# Mutating a minibinder against a HicB family antitoxin

The target was a type II toxin-antitoxin system HicB family antitoxin.

Target sequence: MAKYKEFRVVLERQPDDGYAVYVPELPGCISQGDTRAEAMKNIKEAIELYLSDLTKEELGSLRNRVSIATAKVSALA

Starting minibinder: NEIERLIKTGEPKDYRRAGRLMFDLIQKFKKSPKANSVKIKKLKKLLMEFPAMVIKGASPKELEEKYREFERVLQ

A model of the two together, with the target as the first chain:
């Protein structure tokens, strides 16, 4: 059965212009790449590997603990 | 071996390639008669810890030790 699941990822550009990428909903799920495209390919594979031994209940529990929100501030950042 | 050589360069690009090769080793290991669920879970954990250590500024020596731990599980 096809499993259409979307996971939000955070990409952080590194000092050498490579990328670190992690998945807030999946603690410890981290990958890297030399380019943005490579980092996205690698994190997709890492997510699949991470999920390969989780039950539906475990995944639900992890995702319920994490949310992403936006904060507006009036100061210069 | 190639992964150890890459780590010894101390270069961020080589660390990323080392991590990619470790991922490839897990995929190959999963198809071998040595594979079992306990070892595969251990390898996954070690693989994810490696880039976390790189991002945190771990030394080449610390990264080599993590890779050796990974390599021992492959046995």

All structures and binding outcomes described here were computed by a predictive model, not measured.

## R20Y

The first candidate replaced R20, in the binder's second helix, with tyrosine. The arginine formed a salt bridge with target E45 and a hydrogen bond with target N42, while lying near the like charge of target K41. Compared with the starting design, which served as the initial reference, the mutation was predicted to weaken binding greatly. No reliable pose emerged, probably because a neutral ring could not replace the charge pairing.

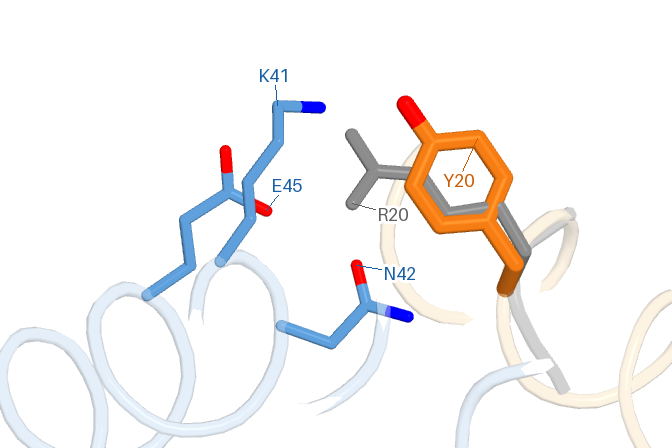
R20Y overlaid on the reference pose, with the old side chain in gray, the new one in orange, and target K41, N42 and E45 in blue. Dashes in these pictures mark polar contacts in a single prediction; the text goes by what most predictions agree on, which may be fewer bonds.

## R16H, P51Q and I55Q

Binder R16, also in the second helix, formed salt bridges with target D16 and D34 and rested against Q32 and G33. In the binder's third helix, P51 lay against target I30 and Q32, and I55 against target A20. With all three replaced, predicted affinity decreased sharply, and the binding mode became uncertain. Histidine is mostly neutral and glutamine is polar, so both charge pairing and hydrophobic contact may have suffered.

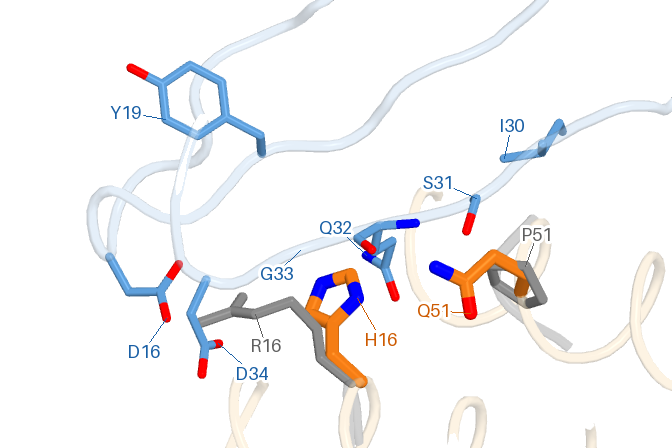
R16H and P51Q overlaid on the reference pose, near target D16, I30, Q32 and D34.

## V38A

V38, in the binder's third helix, had no persistent contact with the target. Shortening it to alanine left predicted binding essentially unchanged. The alanine stayed out of contact too, and the mutation was not retained.

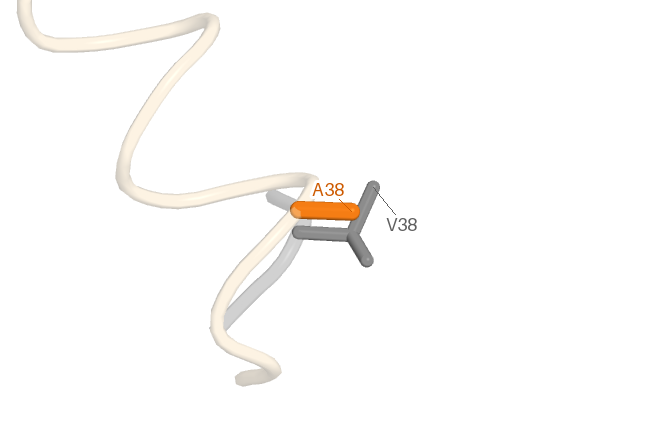
V38A, with no target residue near enough to be drawn.

## R16K

This candidate changed only binder R16, the partner of target D16 and D34. The predicted effect was strongly negative, and the binder could not be placed with confidence. Lysine kept the positive charge, so charge alone appeared insufficient. Arginine's longer side chain ends in a flat guanidinium group with several hydrogen bond donors, which may let it engage both aspartates at once.

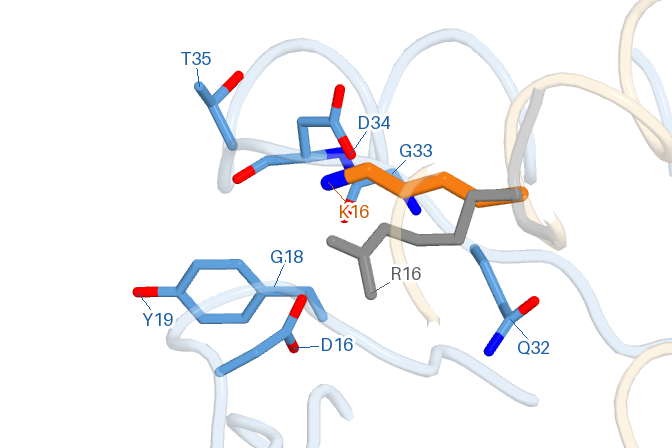
R16K overlaid on the reference pose, near target D16, Q32, G33 and D34.

## F23I, V54I and I55R

Binder F23, in the second helix, lay against target E45 and L49. Binder V54 grazed target Q32, and I55 rested on target A20. The three mutations together were predicted to weaken binding, and no dependable pose was found. Losing the aromatic surface or putting a long, charged side chain beside target A20 could have been responsible, but the effects could not be separated.

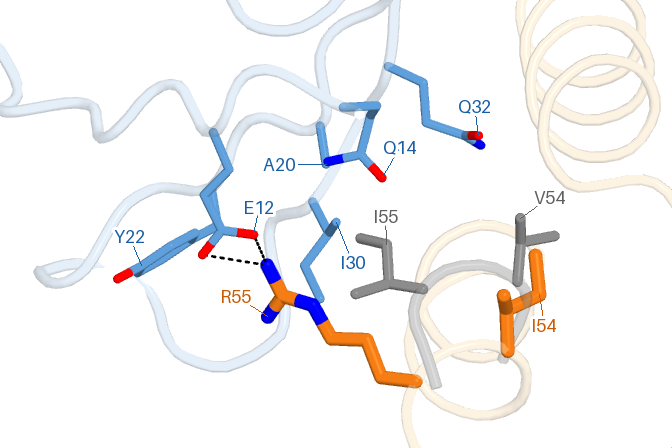
I55R and V54I, with target Q14, A20, I30 and Q32.

## R16S

Serine took the place of binder R16, which spanned target D16 and D34. The modelled interface deteriorated severely, leaving no well-defined pose. A short, neutral side chain could form neither salt bridge and would presumably cover little of target Q32 and G33.

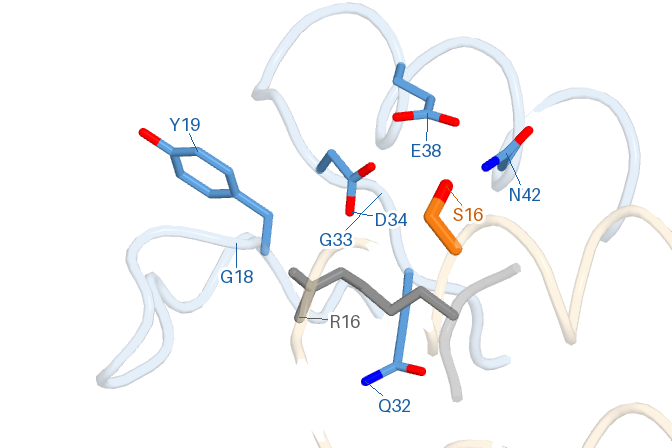
R16S overlaid on the reference pose, near target Q32, G33 and D34.

## V54S and I55V

Two neighbors in the binder's third helix were made smaller: V54, which skimmed target Q32, and I55, which lay on target A20. Predicted affinity increased, and this candidate became the reference. S54 still only brushed target Q32, while V55 made light contacts with target Q14, A20, I30 and Q32. Smaller side chains may have sat more easily against these strands, although such faint contacts did not clearly explain the gain.

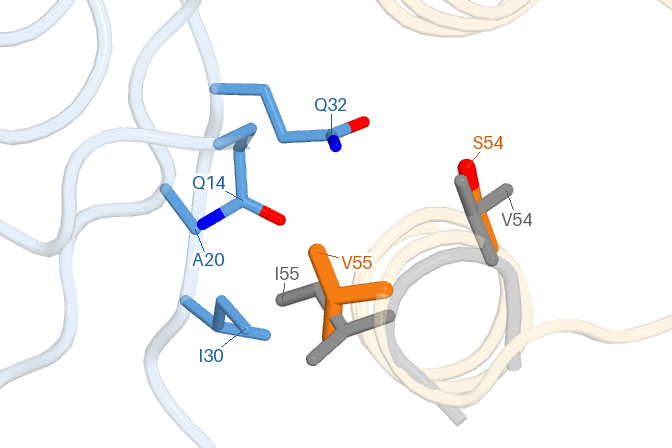
I55V and V54S, with target Q14, A20, I30 and Q32.

## R20Y with S54 and V55 in place

Tyrosine was introduced at binder position 20 of the new reference, where arginine still engaged target N42 and E45. Once more the predicted effect was strongly negative, with no trustworthy pose. The changes in the third helix apparently could not compensate for losing this arginine.

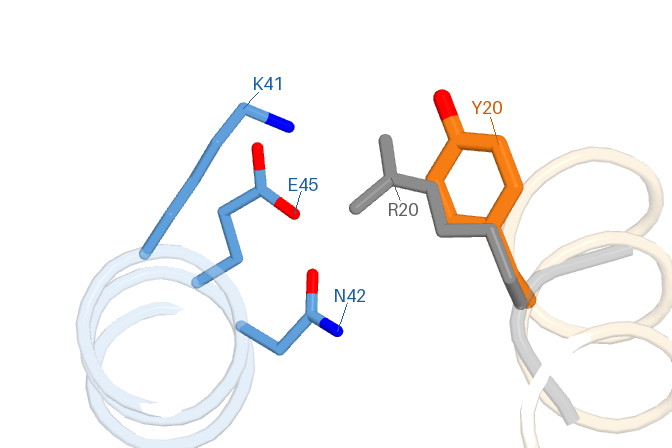
R20Y overlaid on the reference pose, near target K41, N42 and E45.

## R20K, F23Y and M48L

This candidate altered three binder residues facing a target helix: R20 at target N42 and E45, F23 at E45 and L49, and M48 at A46. Together the mutations were predicted to weaken binding substantially, and the pose was unresolved. Each was chemically conservative, but a shorter cation, an added hydroxyl or a branched side chain could each have disturbed the fit.

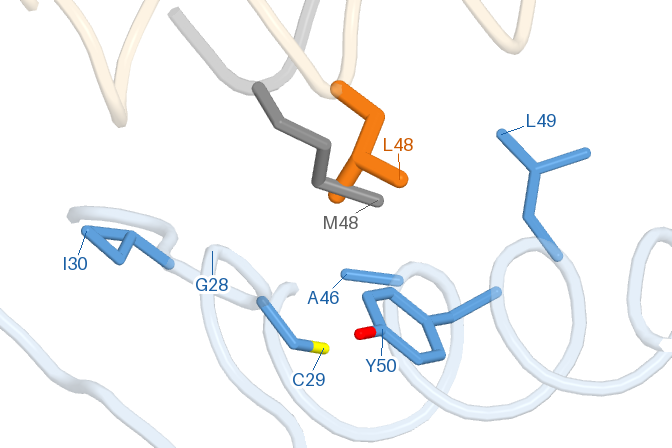
M48L, with target C29, I30, A46 and Y50.

## R16K and Q27S

Binder R16 paired with target D16 and D34, whereas Q27, farther along the same helix, only grazed target L49. When both were replaced, predicted affinity decreased steeply and no clear pose remained. R16K had done similar damage alone, so it was the likely cause.

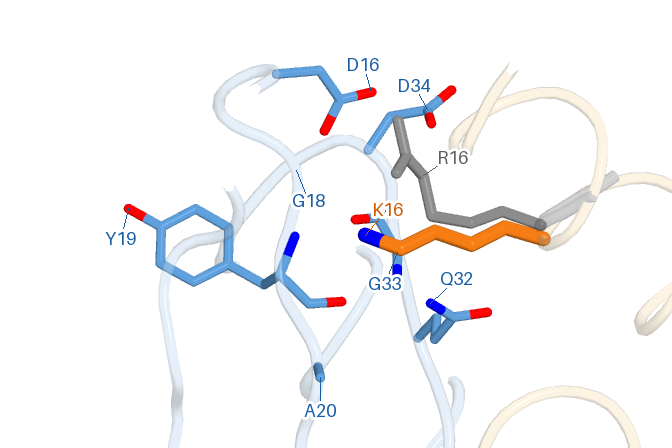
R16K overlaid on the reference pose, near target D16, Q32, G33 and D34.

## R20P, F23Y and M48L

Proline replaced binder R20, the partner of target N42 and E45. It was combined with changes to binder F23, beside target E45 and L49, and M48, beside target A46. The modelled interface deteriorated greatly and lacked a reliable pose. Proline removed the charge and may have distorted the helix, though the other two mutations could also have contributed.

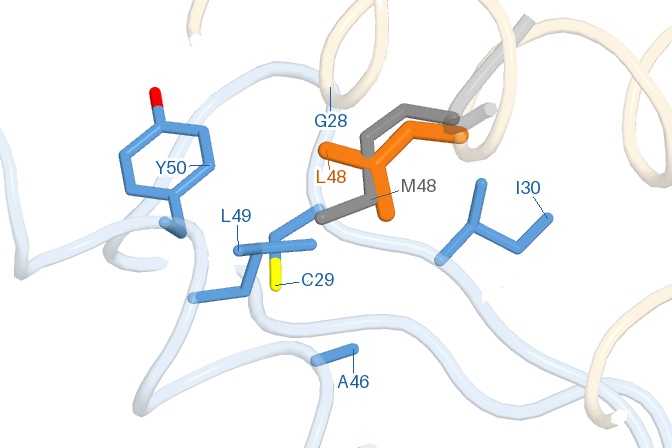
M48L overlaid on the reference pose, near target C29, I30, A46 and Y50.

## R16N, K44E and P51A

Binder K44, in the third helix, formed a salt bridge with target D53 and hydrogen bonds with S52 and the backbone of L49. It was mutated alongside binder R16, which bridged target D16 and D34, and P51, which touched target I30 and Q32. The predicted effect was heavily negative, and the binder's placement was uncertain. Two positive charges facing acidic residues were lost, and the new glutamate may have repelled target D53.

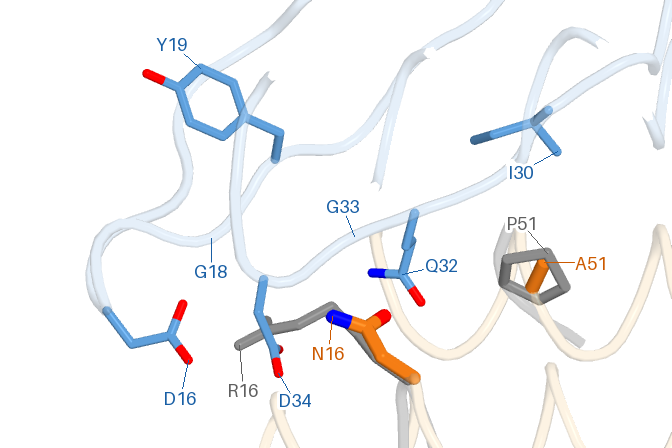
R16N and P51A overlaid on the reference pose, near target D16, I30, Q32 and D34.

## M48F

Binder M48, in the third helix, rested only on target A46. Replacing it with phenylalanine was predicted to strengthen binding greatly, and the candidate became the reference. The ring contacted target C29, I30, A46 and Y50, and binder V55 now sat more firmly on target I30. The broad, rigid side chain probably filled a hydrophobic pocket between the target's helix and strand that methionine had only partly occupied.

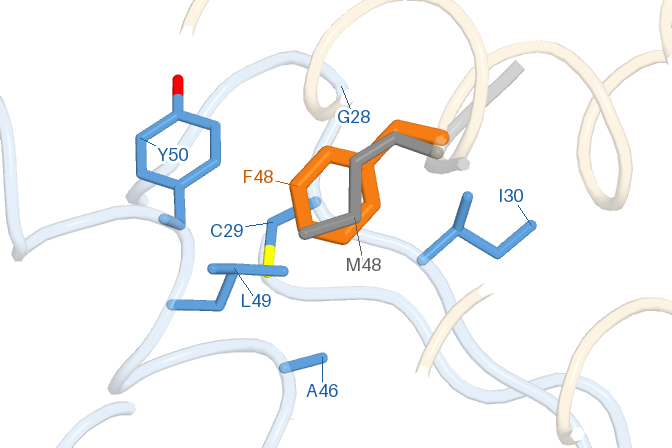
M48F, with target C29, I30, A46 and Y50.

## K44L and F48Y

In the new reference, binder K44 paired with target D53 and hydrogen-bonded to the backbone of L49 and Y50. Binder F48 lay among target C29, I30, A46 and Y50. With both mutated, predicted affinity decreased sharply, and no convincing pose was obtained. Leucine could make none of the lysine's polar bonds, and the tyrosine hydroxyl may have been unwelcome in a largely nonpolar pocket.

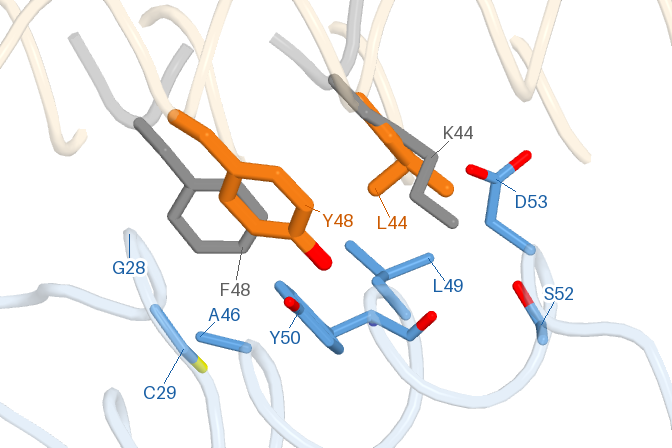
F48Y and K44L, with target C29, A46, L49, Y50 and D53.

## K30L, K44E and F48Y

Binder K30, in the second helix, lightly touched target L49. It was changed together with binder K44, the partner of target D53, and F48, the occupant of the pocket by target A46. The combination was predicted to weaken binding severely and gave no settled pose. Charge reversal and the added hydroxyl were likelier causes than the peripheral K30L, but neither was tested alone.

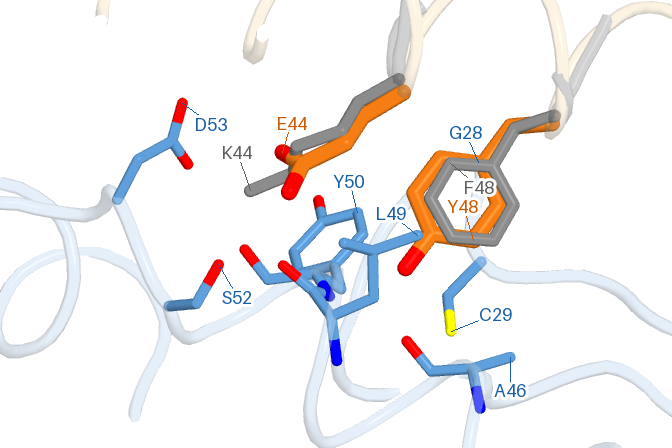
F48Y and K44E overlaid on the reference pose, near target C29, A46, Y50 and D53.

## R20S

This mutation shortened binder R20, which bonded to target N42 and E45 and lay near target K41. The predicted effect was negative. Serine made no lasting contact with the target, so the lost bonds apparently outweighed any relief of charge repulsion. Tyrosine had been more damaging in earlier references, perhaps because it added awkward bulk or because F48 was not yet present.

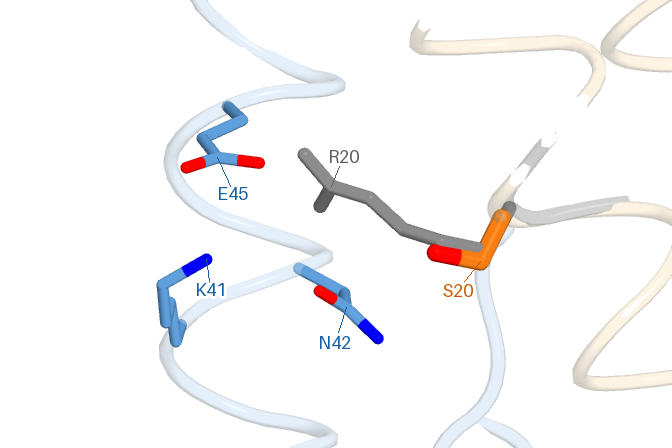
R20S, with target K41, N42 and E45.

## P12R, I26V and P51I

In this reference, binder P12 in the second helix only skimmed target D16. Binder I26 rested on target L49, and P51 on target I30 and Q32. With the three mutations the modelled interface improved, and the candidate became the reference.

R12 lay against target P15 and D16, V26 kept the contact with L49, and I51 covered I30, S31 and Q32. Elsewhere, binder R16 gained a hydrogen bond to target Q14, S54 gained one to target Q32, and V55 settled onto target A20. Broader coverage of the target's loop and strand probably helped, and replacing prolines may have favored the helices, but no single mutation could be credited.

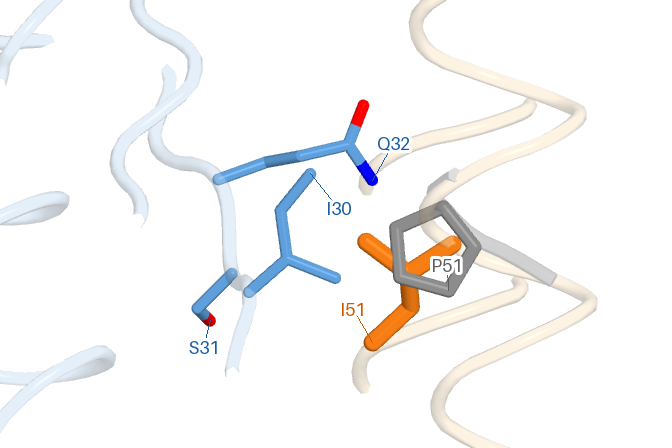
P51I, with target I30, S31 and Q32.

## K42E

Binder K42, in the third helix, made no sustained contact with the target. Reversing its charge had little effect on predicted affinity. The glutamate also remained clear of the target, and the reference was kept.

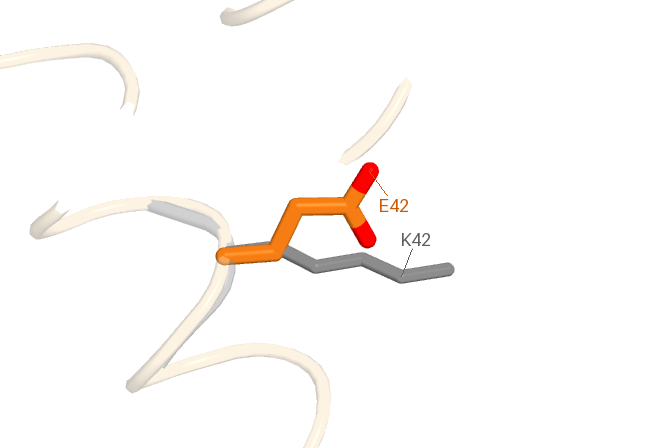
K42E, with no target residue near enough to be drawn.

## R12H, R20K and F48I

Binder R12 lay on target P15 and D16, R20 bonded to target N42 and E45, and F48 contacted target C29, I30, A46 and Y50. Replacing all three made the modelled interface deteriorate markedly, with no secure pose. Isoleucine may have underfilled the pocket, and the arginine replacements may have shortened the binder's reach, but their individual shares were unknown.

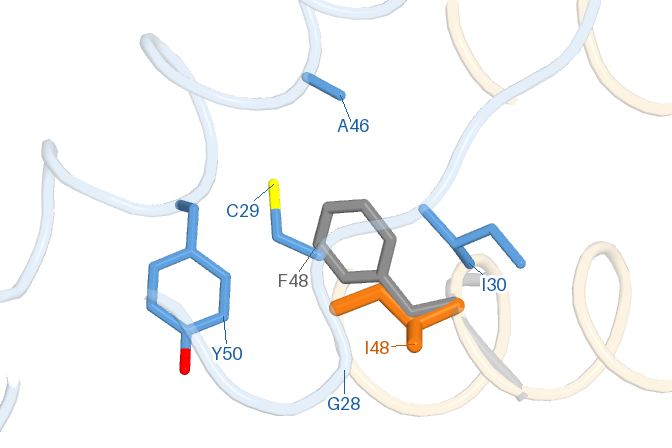
F48I, with target C29, I30, A46 and Y50.

## What the predictions favored

The best design carried P12R, I26V, M48F, P51I, V54S and I55V. Its interface was modelled with confidence, and it was predicted to bind far better than the starting design.

Final minibinder: NEIERLIKTGERKDYRRAGRLMFDLVQKFKKSPKANSVKIKKLKKLLFEFIAMSVKGASPKELEEKYREFERVLQ

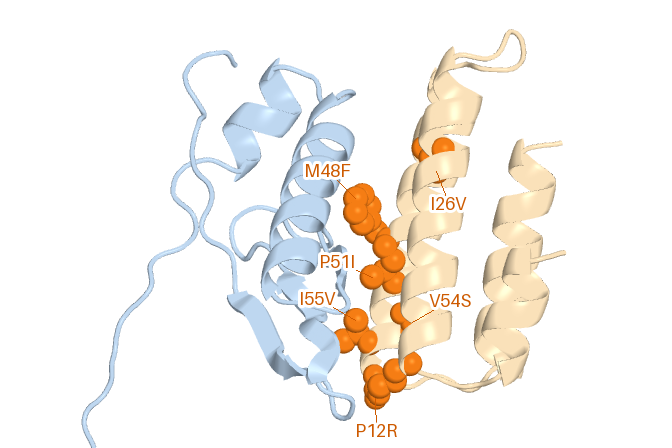
The final complex, with the target in pale blue, the binder in pale orange, and side chains that differ from the start as orange spheres.

The predictions favored a hydrophobic center flanked by positive side chains. The clearest gain came from phenylalanine at binder position 48, against target C29, I30, A46 and Y50. Arginine was preferred at binder position 16, facing target D16 and D34, and at position 20, facing target N42 and E45. Lysine at binder position 44 suited target D53 and the nearby backbone, although it was only ever replaced in combination.

With less direct evidence, the models supported nonpolar binder residues F23 and V26 on target L49, and I51 and a compact V55 on the strands bearing target A20 and I30. A small polar S54 met target Q32, and R12 reached the target's P15 and D16.

The changes to avoid were replacements of binder R16, even by lysine, and of R20. Combinations that removed the positive charge at binder position 44 or put tyrosine, leucine or isoleucine at position 48 were also disfavored. Mutations away from the interface, at binder positions 38 and 42, made little predicted difference.